# Designing an antibody against a Bacillus spore coat protein

The target is a spore coat protein from an unclassified Bacillus: MVKRGETMDELNNKRNTCFGELLERMKDVKIPCCVYIKKGNLFNFPANHSYYDCVLTPVFKIMRVEKKSGCIELSPLIPIDIEGCPSDLSEHLFSLVETNDRFTFQLDCICGIIGLPPELVNQCLPPIEPKC

The starting antibody Fv, with heavy (HC) and light (LC) chains each numbered sequentially: VH: DVQLQESGPSLVKPSQTLSLTCSVTGDSVASNVWSWIRKFPGNRLEYMGYVDYFGKTYYNPSLKSRISITRDTSKNQYYLDLNSVTTEDTATYYCANETGQYWGQGTLVTVSA VL: DIVLTQSPATLSVTPGNSVSLSCRASQSVRLYLHWYQQKSHESPRLLIKFATILESGIPSRFSGSGSGTDFTLSINSVETEDFGMYFCQQNRNRPSTFGGGTKLEIK

Folding the sequences together gives this model.
Amino acid sequence: MVKRGETMDELNNKRNTCFGELLERMKDVKIPCCVYIKKGNLFNFPANHSYYDCVLTPVFKIMRVEKKSGCIELSPLIPIDIEGCPSDLSEHLFSLVETNDRFTFQLDCICGIIGLPPELVNQCLPPIEPKC
Amino acid sequence: DVQLQESGPSLVKPSQTLSLTCSVTGDSVASNVWSWIRKFPGNRLEYMGYVDYFGKTYYNPSLKSRISITRDTSKNQYYLDLNSVTTEDTATYYCANETGQYWGQGTLVTVSA
Amino acid sequence: DIVLTQSPATLSVTPGNSVSLSCRASQSVRLYLHWYQQKSHESPRLLIKFATILESGIPSRFSGSGSGTDFTLSINSVETEDFGMYFCQQNRNRPSTFGGGTKLEIK
């Protein structure tokens, strides 16, 4: 609840500090996330990996949070099913594959964040050849 | 750790709406895909539907005109509404996550005049 | 809808012996077949996911095999706590469906 008498700069600083602290905790416990940017759009990134070329993904690993400068570094994760094929997040999601891609995002562009189960990250496929 | 608890009425009259709540602890309701599943007398299980990470839903076509699944992230709960029930809707209702890793204890709902 | 047929309906076994439970799908579900145990007055418990992957915390005497239409749950050296109902579930095709179950009971 906003206190009477706070300036817009003070309210914005509290809001940025709140997001920064949440993101730092998510980074520390390695919670993967989806990010909503301004206008409520879910952010997607065309990620690359040795098996996957230019897969559009909404899921990221938090690499660094720079609270004073208001920046966050993200790395895309590629969602795959049990057969090693890119998947959506609602059904058949088996693993989130790490990539070497990195990008930096301004904290004040973020409208919201969703965490996903951390145990999904790099969950190993069984010894079954991918069928995609 | 993650725990699920169903709550709601155990008796519902025909033509009314069956409304159940699943309370989630140990995880955010926004951080998983949550399902409703029911078990009829005679051990027949039916998958009813889910609500996903983004609040989008899927409903079994056999129930589509009668079923609604919603969630409330502030209360960390998700809900089942089943309209126009008949005695054929008598079952034990379970909340569970989509991968089947977590289940509630189940709640028996009897539909009877 | 994909029909999952489990057999036998009831399986009587002496503790210490090994058993196999069958689940057959009316059309291919590839690897999207999961096995659950449900004891009296309890919730279902996931045993095997994706046909062959043992869920964390499940004893290694449980194993799953098969793909496509024919699936098997095996229990090596059945223990007294293993008696109850066993269900298979597919989620390859909407709607997700369950088998009719196999009751594992003491002989």
């Amino acid at each position: 609840m906003v206190k009477r008498g706070e300036t817009m700069d003070e309210l914005n600083n509290k809001r940025n500090t709140c997001f920064g602290e949440l993101l730092e905790r998510m980074k520390d416990v390695k919670i993967p996330c989806c990010v909503y940017i301004k206008k409520g759009n879910l952010f997607n990134f065309p990620a690359n990996h040795s098996y996957y070329d230019c897969v559009l993904t909404p899921v990221f690993k938090i690499m660094r949070v720079e609270k004073k400068s208001g920046c966050i570094e993200l790395s895309p994760l590629i969602p795959i099913d049990i057969e090693g094929c890119p998947s959506d997040l609602s059904e058949h999601l088996f693993s989130l594959v790490e990539t070497n891609d990195r990008f930096t995002f301004q904290l004040d562009c973020i409208c919201g964040i969703i965490g996903l189960p951390p145990e999904l990250v790099n969950q190993c496929l069984p010894p079954i050849e991918p069928k995609c | 750790d993650v725990q699920l608890q169903e709550s709601g009425p155990s008796l519902v009259k025909p033509s009314q709406t069956l409304s159940l709540t699943c309370s989630v602890t140990g995880d955010s309701v926004a951080s998983n895909v949550w399902s409703w599943i029911r078990k009829f007398p005679g051990n027949r299980l039916e998958y009813m539907g889910y609500v996903d990470y983004f609040g989008k839903t899927y409903y079994n076509p056999s129930l589509k005109s009668r079923i609604s699944i919603t969630r409330d992230t502030s209360k960390n709960q998700y809900y089942l509404d089943l309209n126009s029930v008949t005695t054929e809707d008598t079952a034990t209702y379970y909340c569970a996550n989509e991968t089947g890793q977590y289940w509630g204890q189940g709640t028996l709902v009897t539909v009877s005049a | 809808d994909i029909v999952l047929t489990q057999s036998p309906a009831t399986l009587s076994v002496t503790p210490g012996n090994s058993v196999s439970l069958s689940c057959r799908a009316s059309q291919s579900v590839r690897l999207y077949l999961h096995w659950y145990q449900q004891k009296s007055h309890e919730s279902p418990r996931l045993l095997i996911k994706f046909a062959t992957i043992l869920e964390s915390g499940i004893p290694s005497r449980f194993s799953g095999s098969g793909s496509g239409t024919d699936f098997t749950l095996s229990i090596n050296s059945v223990e007294t706590e293993d008696f109850g109902m066993y269900f298979c579930q597919q989620n390859r095709n909407r709607p997700s469906t369950f088998g009719g179950g196999t009751k594992l009971e003491i002989k």

All structures and binding changes here are computer predictions, not lab measurements.

Variant 1. Problem: Is mutating L to R at LC position 54 likely to gain or lose affinity?

Solution: Likely neither; predicted affinity holds. Neither side chain makes lasting contact with the target from this CDR-L2 position, which probably explains why the added charge matters little. The starting design remains the parent, the design on which new mutations are made.

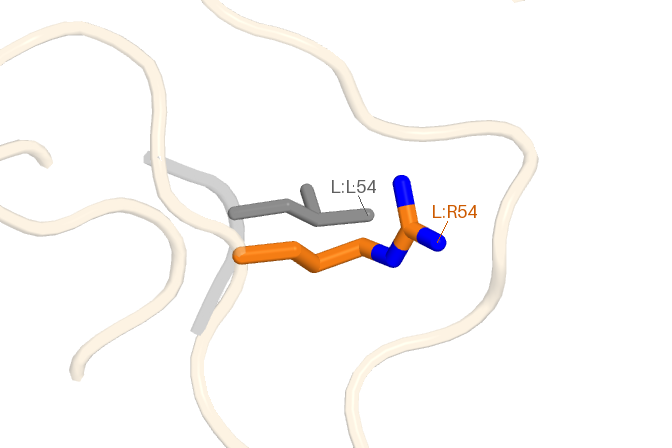
LC L to R at position 54, with old side chains gray, new ones orange and target residues blue, though none is near enough to appear here. The close-ups each come from a single predicted structure, whose polar contacts are dashed; a bond that most other predictions lack is treated as absent in the text.

Variant 2. Problem: Would the antibody bind better or worse with D to N at HC position 52, plus LC mutations L to F at 31, F to Y at 50 and N to Q at 91?

Solution: Far worse, by prediction. In the parent, HC D52 hydrogen-bonds to target S90 and the LC N91 backbone to target H92, while LC L31 and F50 both rest against target I82. Larger side chains might crowd that hydrophobic contact, but the variant cannot be placed reliably on the target, and no single mutation can be blamed.

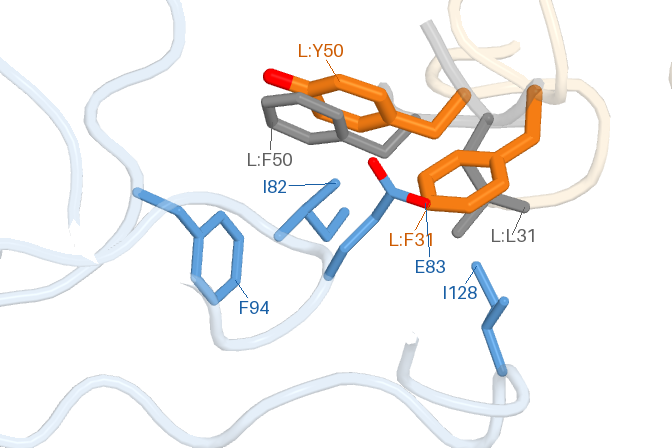
LC L to F at position 31 and F to Y at 50, with target I82, E83, F94 and I128.

Variant 3. Problem: Do S to T at HC position 31 and Y to H at HC 50 make a stronger binder than the parent?

Solution: No, it is predicted to be weaker. HC S31 in CDR-H1 hydrogen-bonds to the backbone of target G115, whereas threonine only grazes G115 and P117. HC Y50 in CDR-H2 lies against target S90 and E91 and hydrogen-bonds to E91; the shorter histidine just brushes S90. Either lost bond could contribute to the drop.

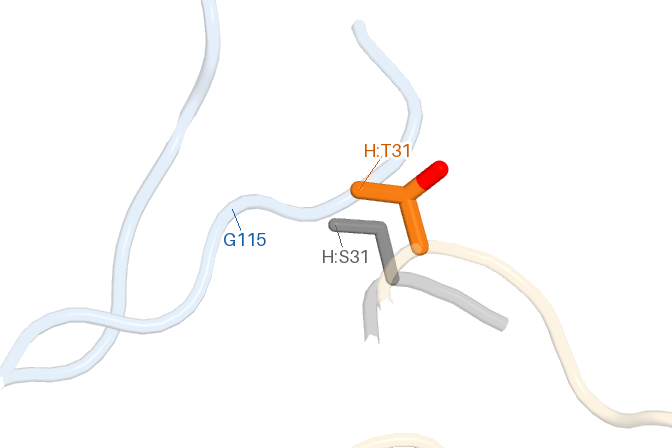
HC S to T at position 31, with target G115.

Variant 4. Problem: Would binding suffer with S to E at HC position 31, plus LC mutations Y to R at 32, K to R at 49 and R to T at 92?

Solution: Yes, predicted binding suffers badly, and no dependable complex emerges. The parent's LC Y32 hydrogen-bonds to target D81 and E83 and packs against I82 and H92, a double role arginine may struggle to fill. HC S31 is also replaced, while LC K49 and R92 have little contact to lose. Their separate effects are unknown.

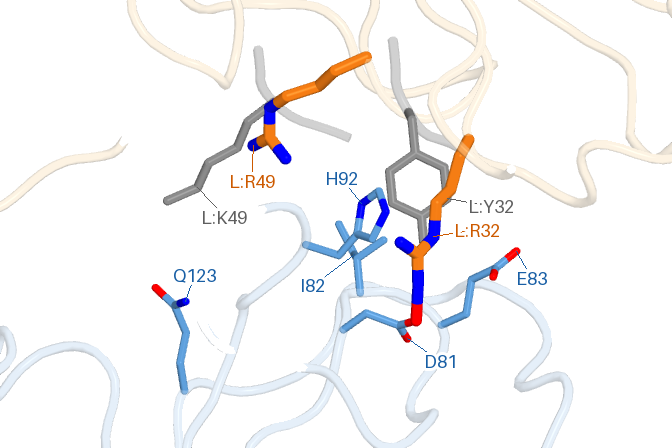
LC Y to R at position 32 and K to R at 49, with target D81, I82, E83, H92 and Q123.

Variant 5. Problem: With F to Y at HC position 54, does the antibody bind less well than the parent?

Solution: Yes, less well in the model. This CDR-H2 phenylalanine sits against target C34, L42, L89 and I114. Tyrosine keeps those contacts and adds target P58, while LC I53 loses contact with target F94. The likely cost is placing a polar hydroxyl in a hydrophobic patch.

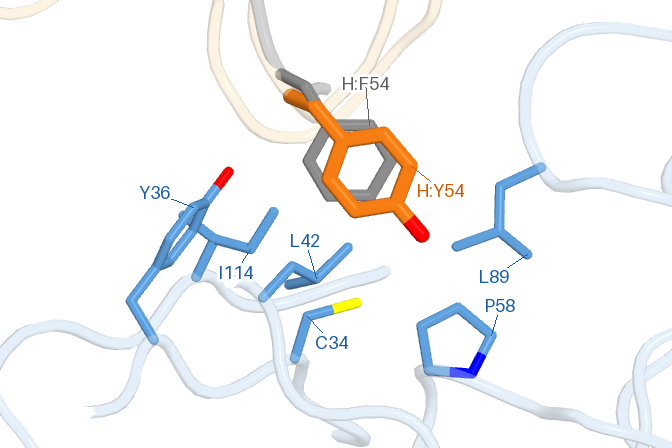
HC F to Y at position 54, with target C34, Y36, L42, P58, L89 and I114.

Variant 6. Problem: Is binding worse or better with D to P at HC position 52 and Y to P at HC 102?

Solution: Much worse, as computed, with no trustworthy bound structure. HC D52 hydrogen-bonds to target S90 in the parent, while HC Y102 has no stable contact. Proline cannot make that side-chain bond, and its rigid backbone could distort either CDR-H2 or CDR-H3.

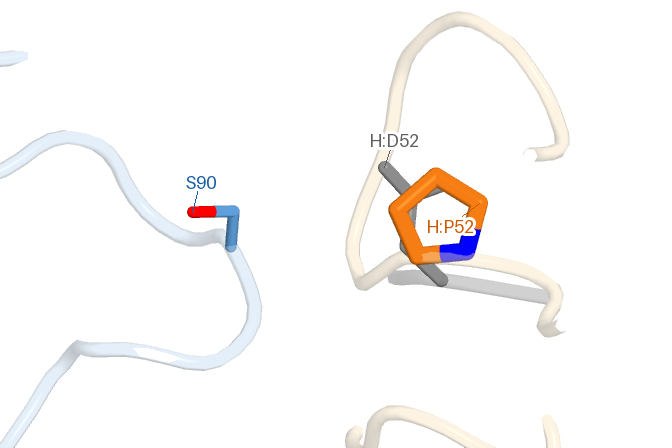
HC D to P at position 52, with target S90.

Variant 7. Problem: Is affinity likely to rise or fall with the LC mutations R to Y at position 30, F to V at 50, I to F at 53 and N to F at 91?

Solution: It is predicted to fall sharply. The mutations remove the salt bridge from LC R30 to target E83 and reshape LC F50 and I53, which both cover target F94. LC N91 contacts target H92 through its backbone. Disturbed packing is plausible, but the new complex is too uncertain to identify a cause.

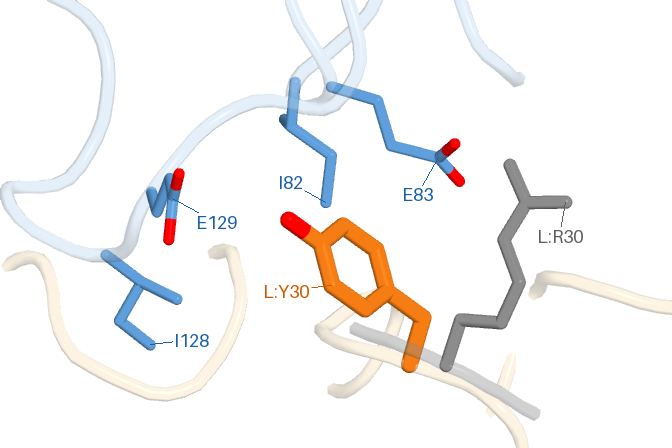
LC R to Y at position 30, with target I82, E83, I128 and E129.

Variant 8. Problem: Would the antibody bind better or worse after A to Y at HC position 30 and R to S at LC 30?

Solution: Better, the model predicts. HC A30 in CDR-H1 hardly reaches target I114, but tyrosine spreads across target I31, G115, L116, P117 and P118. LC S30 replaces the salt bridge to target E83 with a hydrogen bond. Elsewhere, HC S31 now bonds backbone to backbone with target G115, LC K49 gains a bond to target Q123, and LC Y32 loses its bond to target E83. The ring's coverage of a largely nonpolar surface may help, though neither mutation is tested alone. This variant becomes the parent.

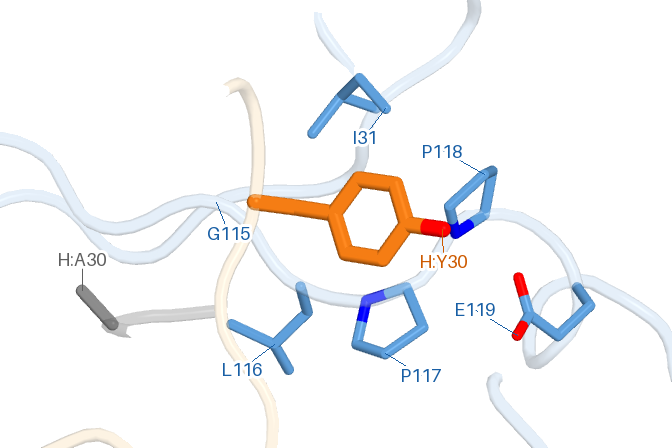
HC A to Y at position 30, with the old binder overlaid on the new pose beside target I31 and G115 through E119.

Variant 9. Problem: Does N to F at LC position 91 give a stronger binder than the parent?

Solution: Yes, it is predicted to be stronger. The hydrogen bond from this CDR-L3 position to target H92 survives because it uses the backbone. No contact is gained and some packing on target L89 and E91 is lost, so the contacts do not explain the improvement. Variant 7 contains the same mutation, showing that a poor combination can include a change that helps in another setting. LC F91 is carried forward.

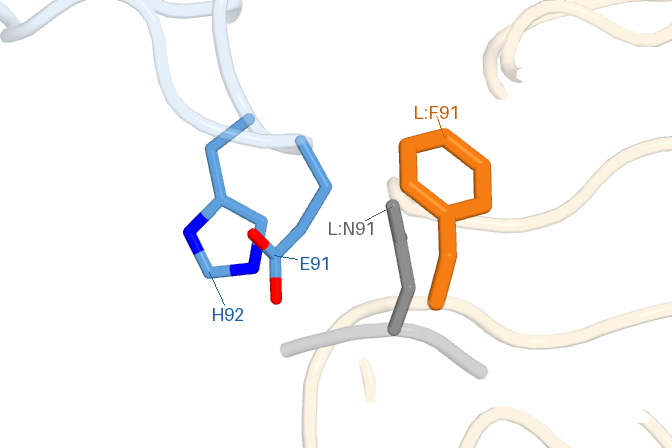
LC N to F at position 91, with target E91 and H92.

Variant 10. Problem: If V to L at HC position 33 and R to K at LC 92 were made, would binding suffer?

Solution: No, it is expected to hold steady. HC V33 has no lasting contact in this parent, and leucine only skims target L89 and S90. LC K92 keeps arginine's backbone bond to target H92. HC Y50 and D52 gain hydrogen bonds to target S90 while contacts with target E91 are lost, perhaps an even trade. The parent stays.

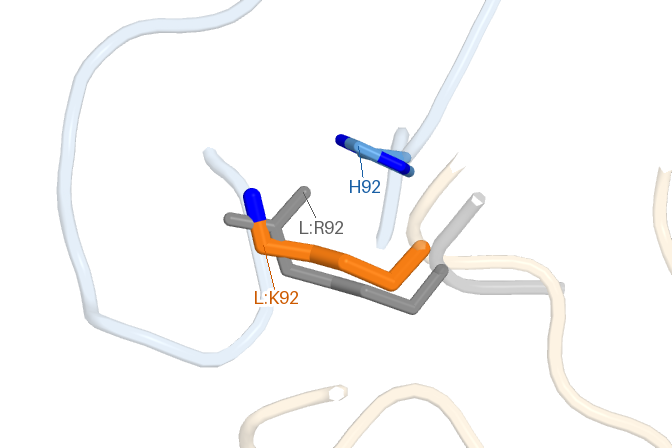
LC R to K at position 92, with target H92.

Variant 11. Problem: With only R to K at LC position 92, does the antibody bind less well than the parent?

Solution: No, about as well, by prediction. The positive charge and the backbone bond to target H92 both persist, so the target probably sees little difference. The mutation is not kept.

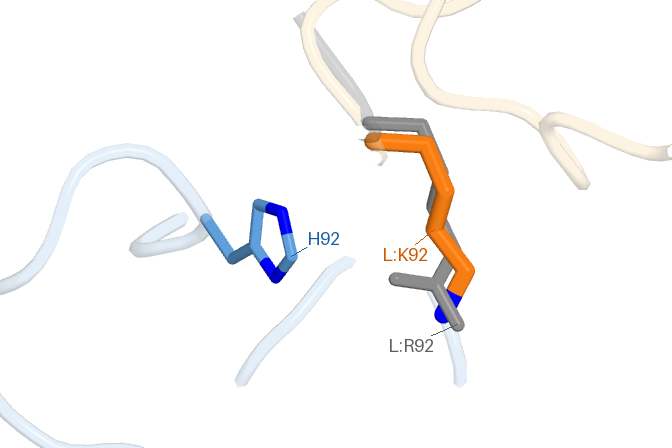
The lone LC mutation R to K at position 92, beside target H92.

Variant 12. Problem: Is binding worse or better with T to S at HC position 99?

Solution: Neither; modelled binding is essentially unchanged. Neither residue consistently touches the target from this CDR-H3 position, so the methyl group appears dispensable. The parent is retained.

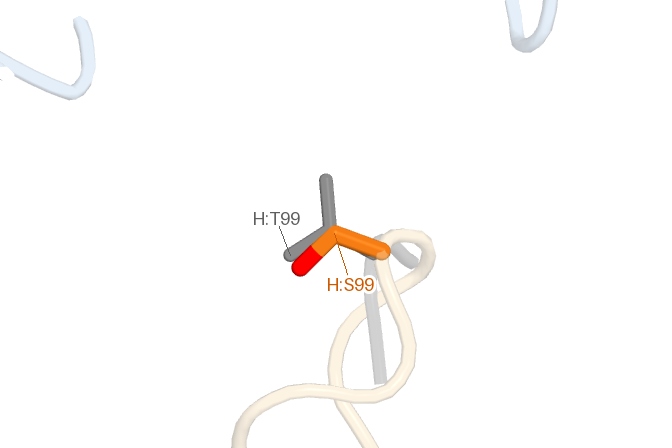
HC T to S at position 99, with no target residue close enough to show.

Variant 13. Problem: Is affinity likely to be gained or lost with the HC mutations V to L at position 33, Y to F at 53 and E to N at 98, plus R to N at LC 92?

Solution: A gain is predicted. HC L33 now packs against target S90, and HC F53 adds target L89 to tyrosine's contacts with L116 and P117. HC E98 lies against target E91, whereas asparagine scarcely meets it, possibly easing repulsion between two acids. LC N92 preserves the backbone bond to target H92. HC Q101 also gains a hydrogen bond to target E119, and LC F91 settles against target E91. Credit cannot be divided, and all four mutations enter the parent.

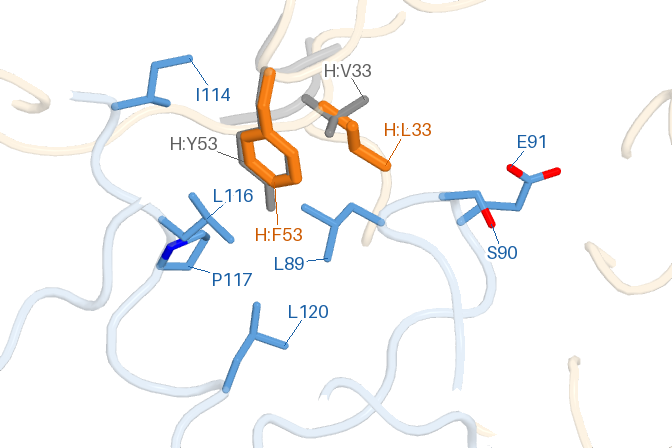
HC Y to F at position 53 and V to L at 33, with target residues including L89, S90, L116 and P117.

Variant 14. Problem: Would binding be better or worse after N to D at HC position 98, plus LC mutations S to E at 30, F to L at 50 and I to N at 53?

Solution: Far worse, according to the prediction, so the parent stands. The new acids replace residues near target E91 and E83, inviting repulsion. LC F50 and I53, which cover target F94, become smaller and polar respectively. Without a reliable bound structure, both explanations remain tentative.

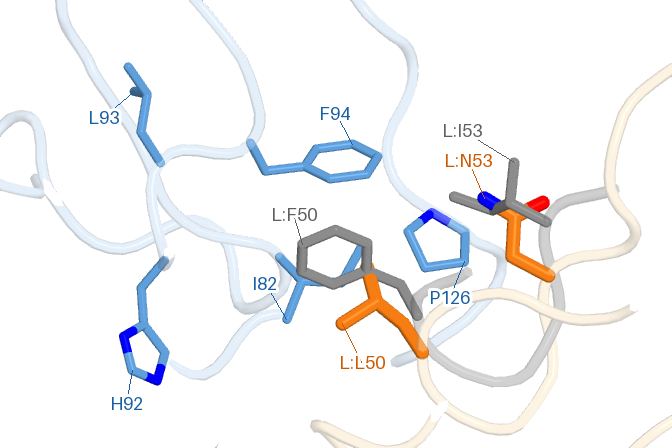
LC F to L at position 50 and I to N at 53, with target I82, H92, L93, F94 and P126.

The best design is variant 13, which has a confidently modelled interface and is predicted to bind far better than the start: VH: DVQLQESGPSLVKPSQTLSLTCSVTGDSVYSNLWSWIRKFPGNRLEYMGYVDFFGKTYYNPSLKSRISITRDTSKNQYYLDLNSVTTEDTATYYCANNTGQYWGQGTLVTVSA VL: DIVLTQSPATLSVTPGNSVSLSCRASQSVSLYLHWYQQKSHESPRLLIKFATILESGIPSRFSGSGSGTDFTLSINSVETEDFGMYFCQQFNNRPSTFGGGTKLEIK

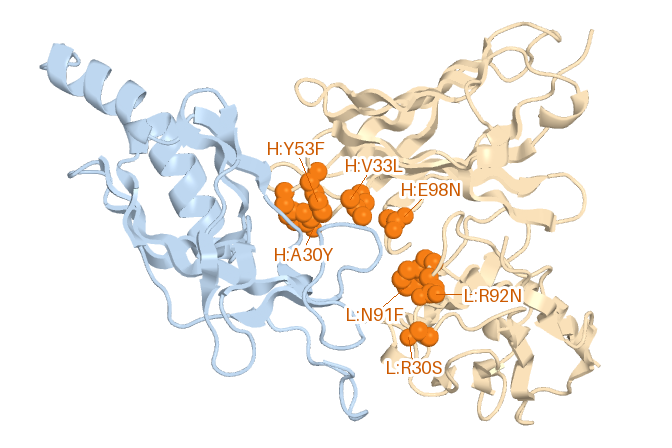
The final complex, with the target pale blue, the antibody pale orange and side chains that differ from the start as orange spheres.

What does this target want? The predictions favor aromatic rings on its hydrophobic surfaces: HC Y30 along target I31 and G115 to P118, HC F53 on target L89, L116 and P117, and HC F54 against target C34, L42, L89 and I114. Every improved variant also retains LC L31, Y32, F50 and I53 over the region around target I82 and F94.

On the target's acidic loop, the favored design uses neutral hydrogen-bond partners, LC Y32 for target D81, LC S30 for target E83 and HC Y50 for target E91, alongside a salt bridge from LC R94 to that same E91. LC positions 91 and 92 hold target H92 through their backbones, with phenylalanine preferred to asparagine at 91 and several polar side chains tolerated at 92.

The predictions argue against a hydroxyl at HC 54. Less certainly, since these changes come in groups, they discourage prolines in the HC loops, acids facing target E83 or E91, weaker packing over target F94, and replacing HC S31, HC Y50 or LC Y32.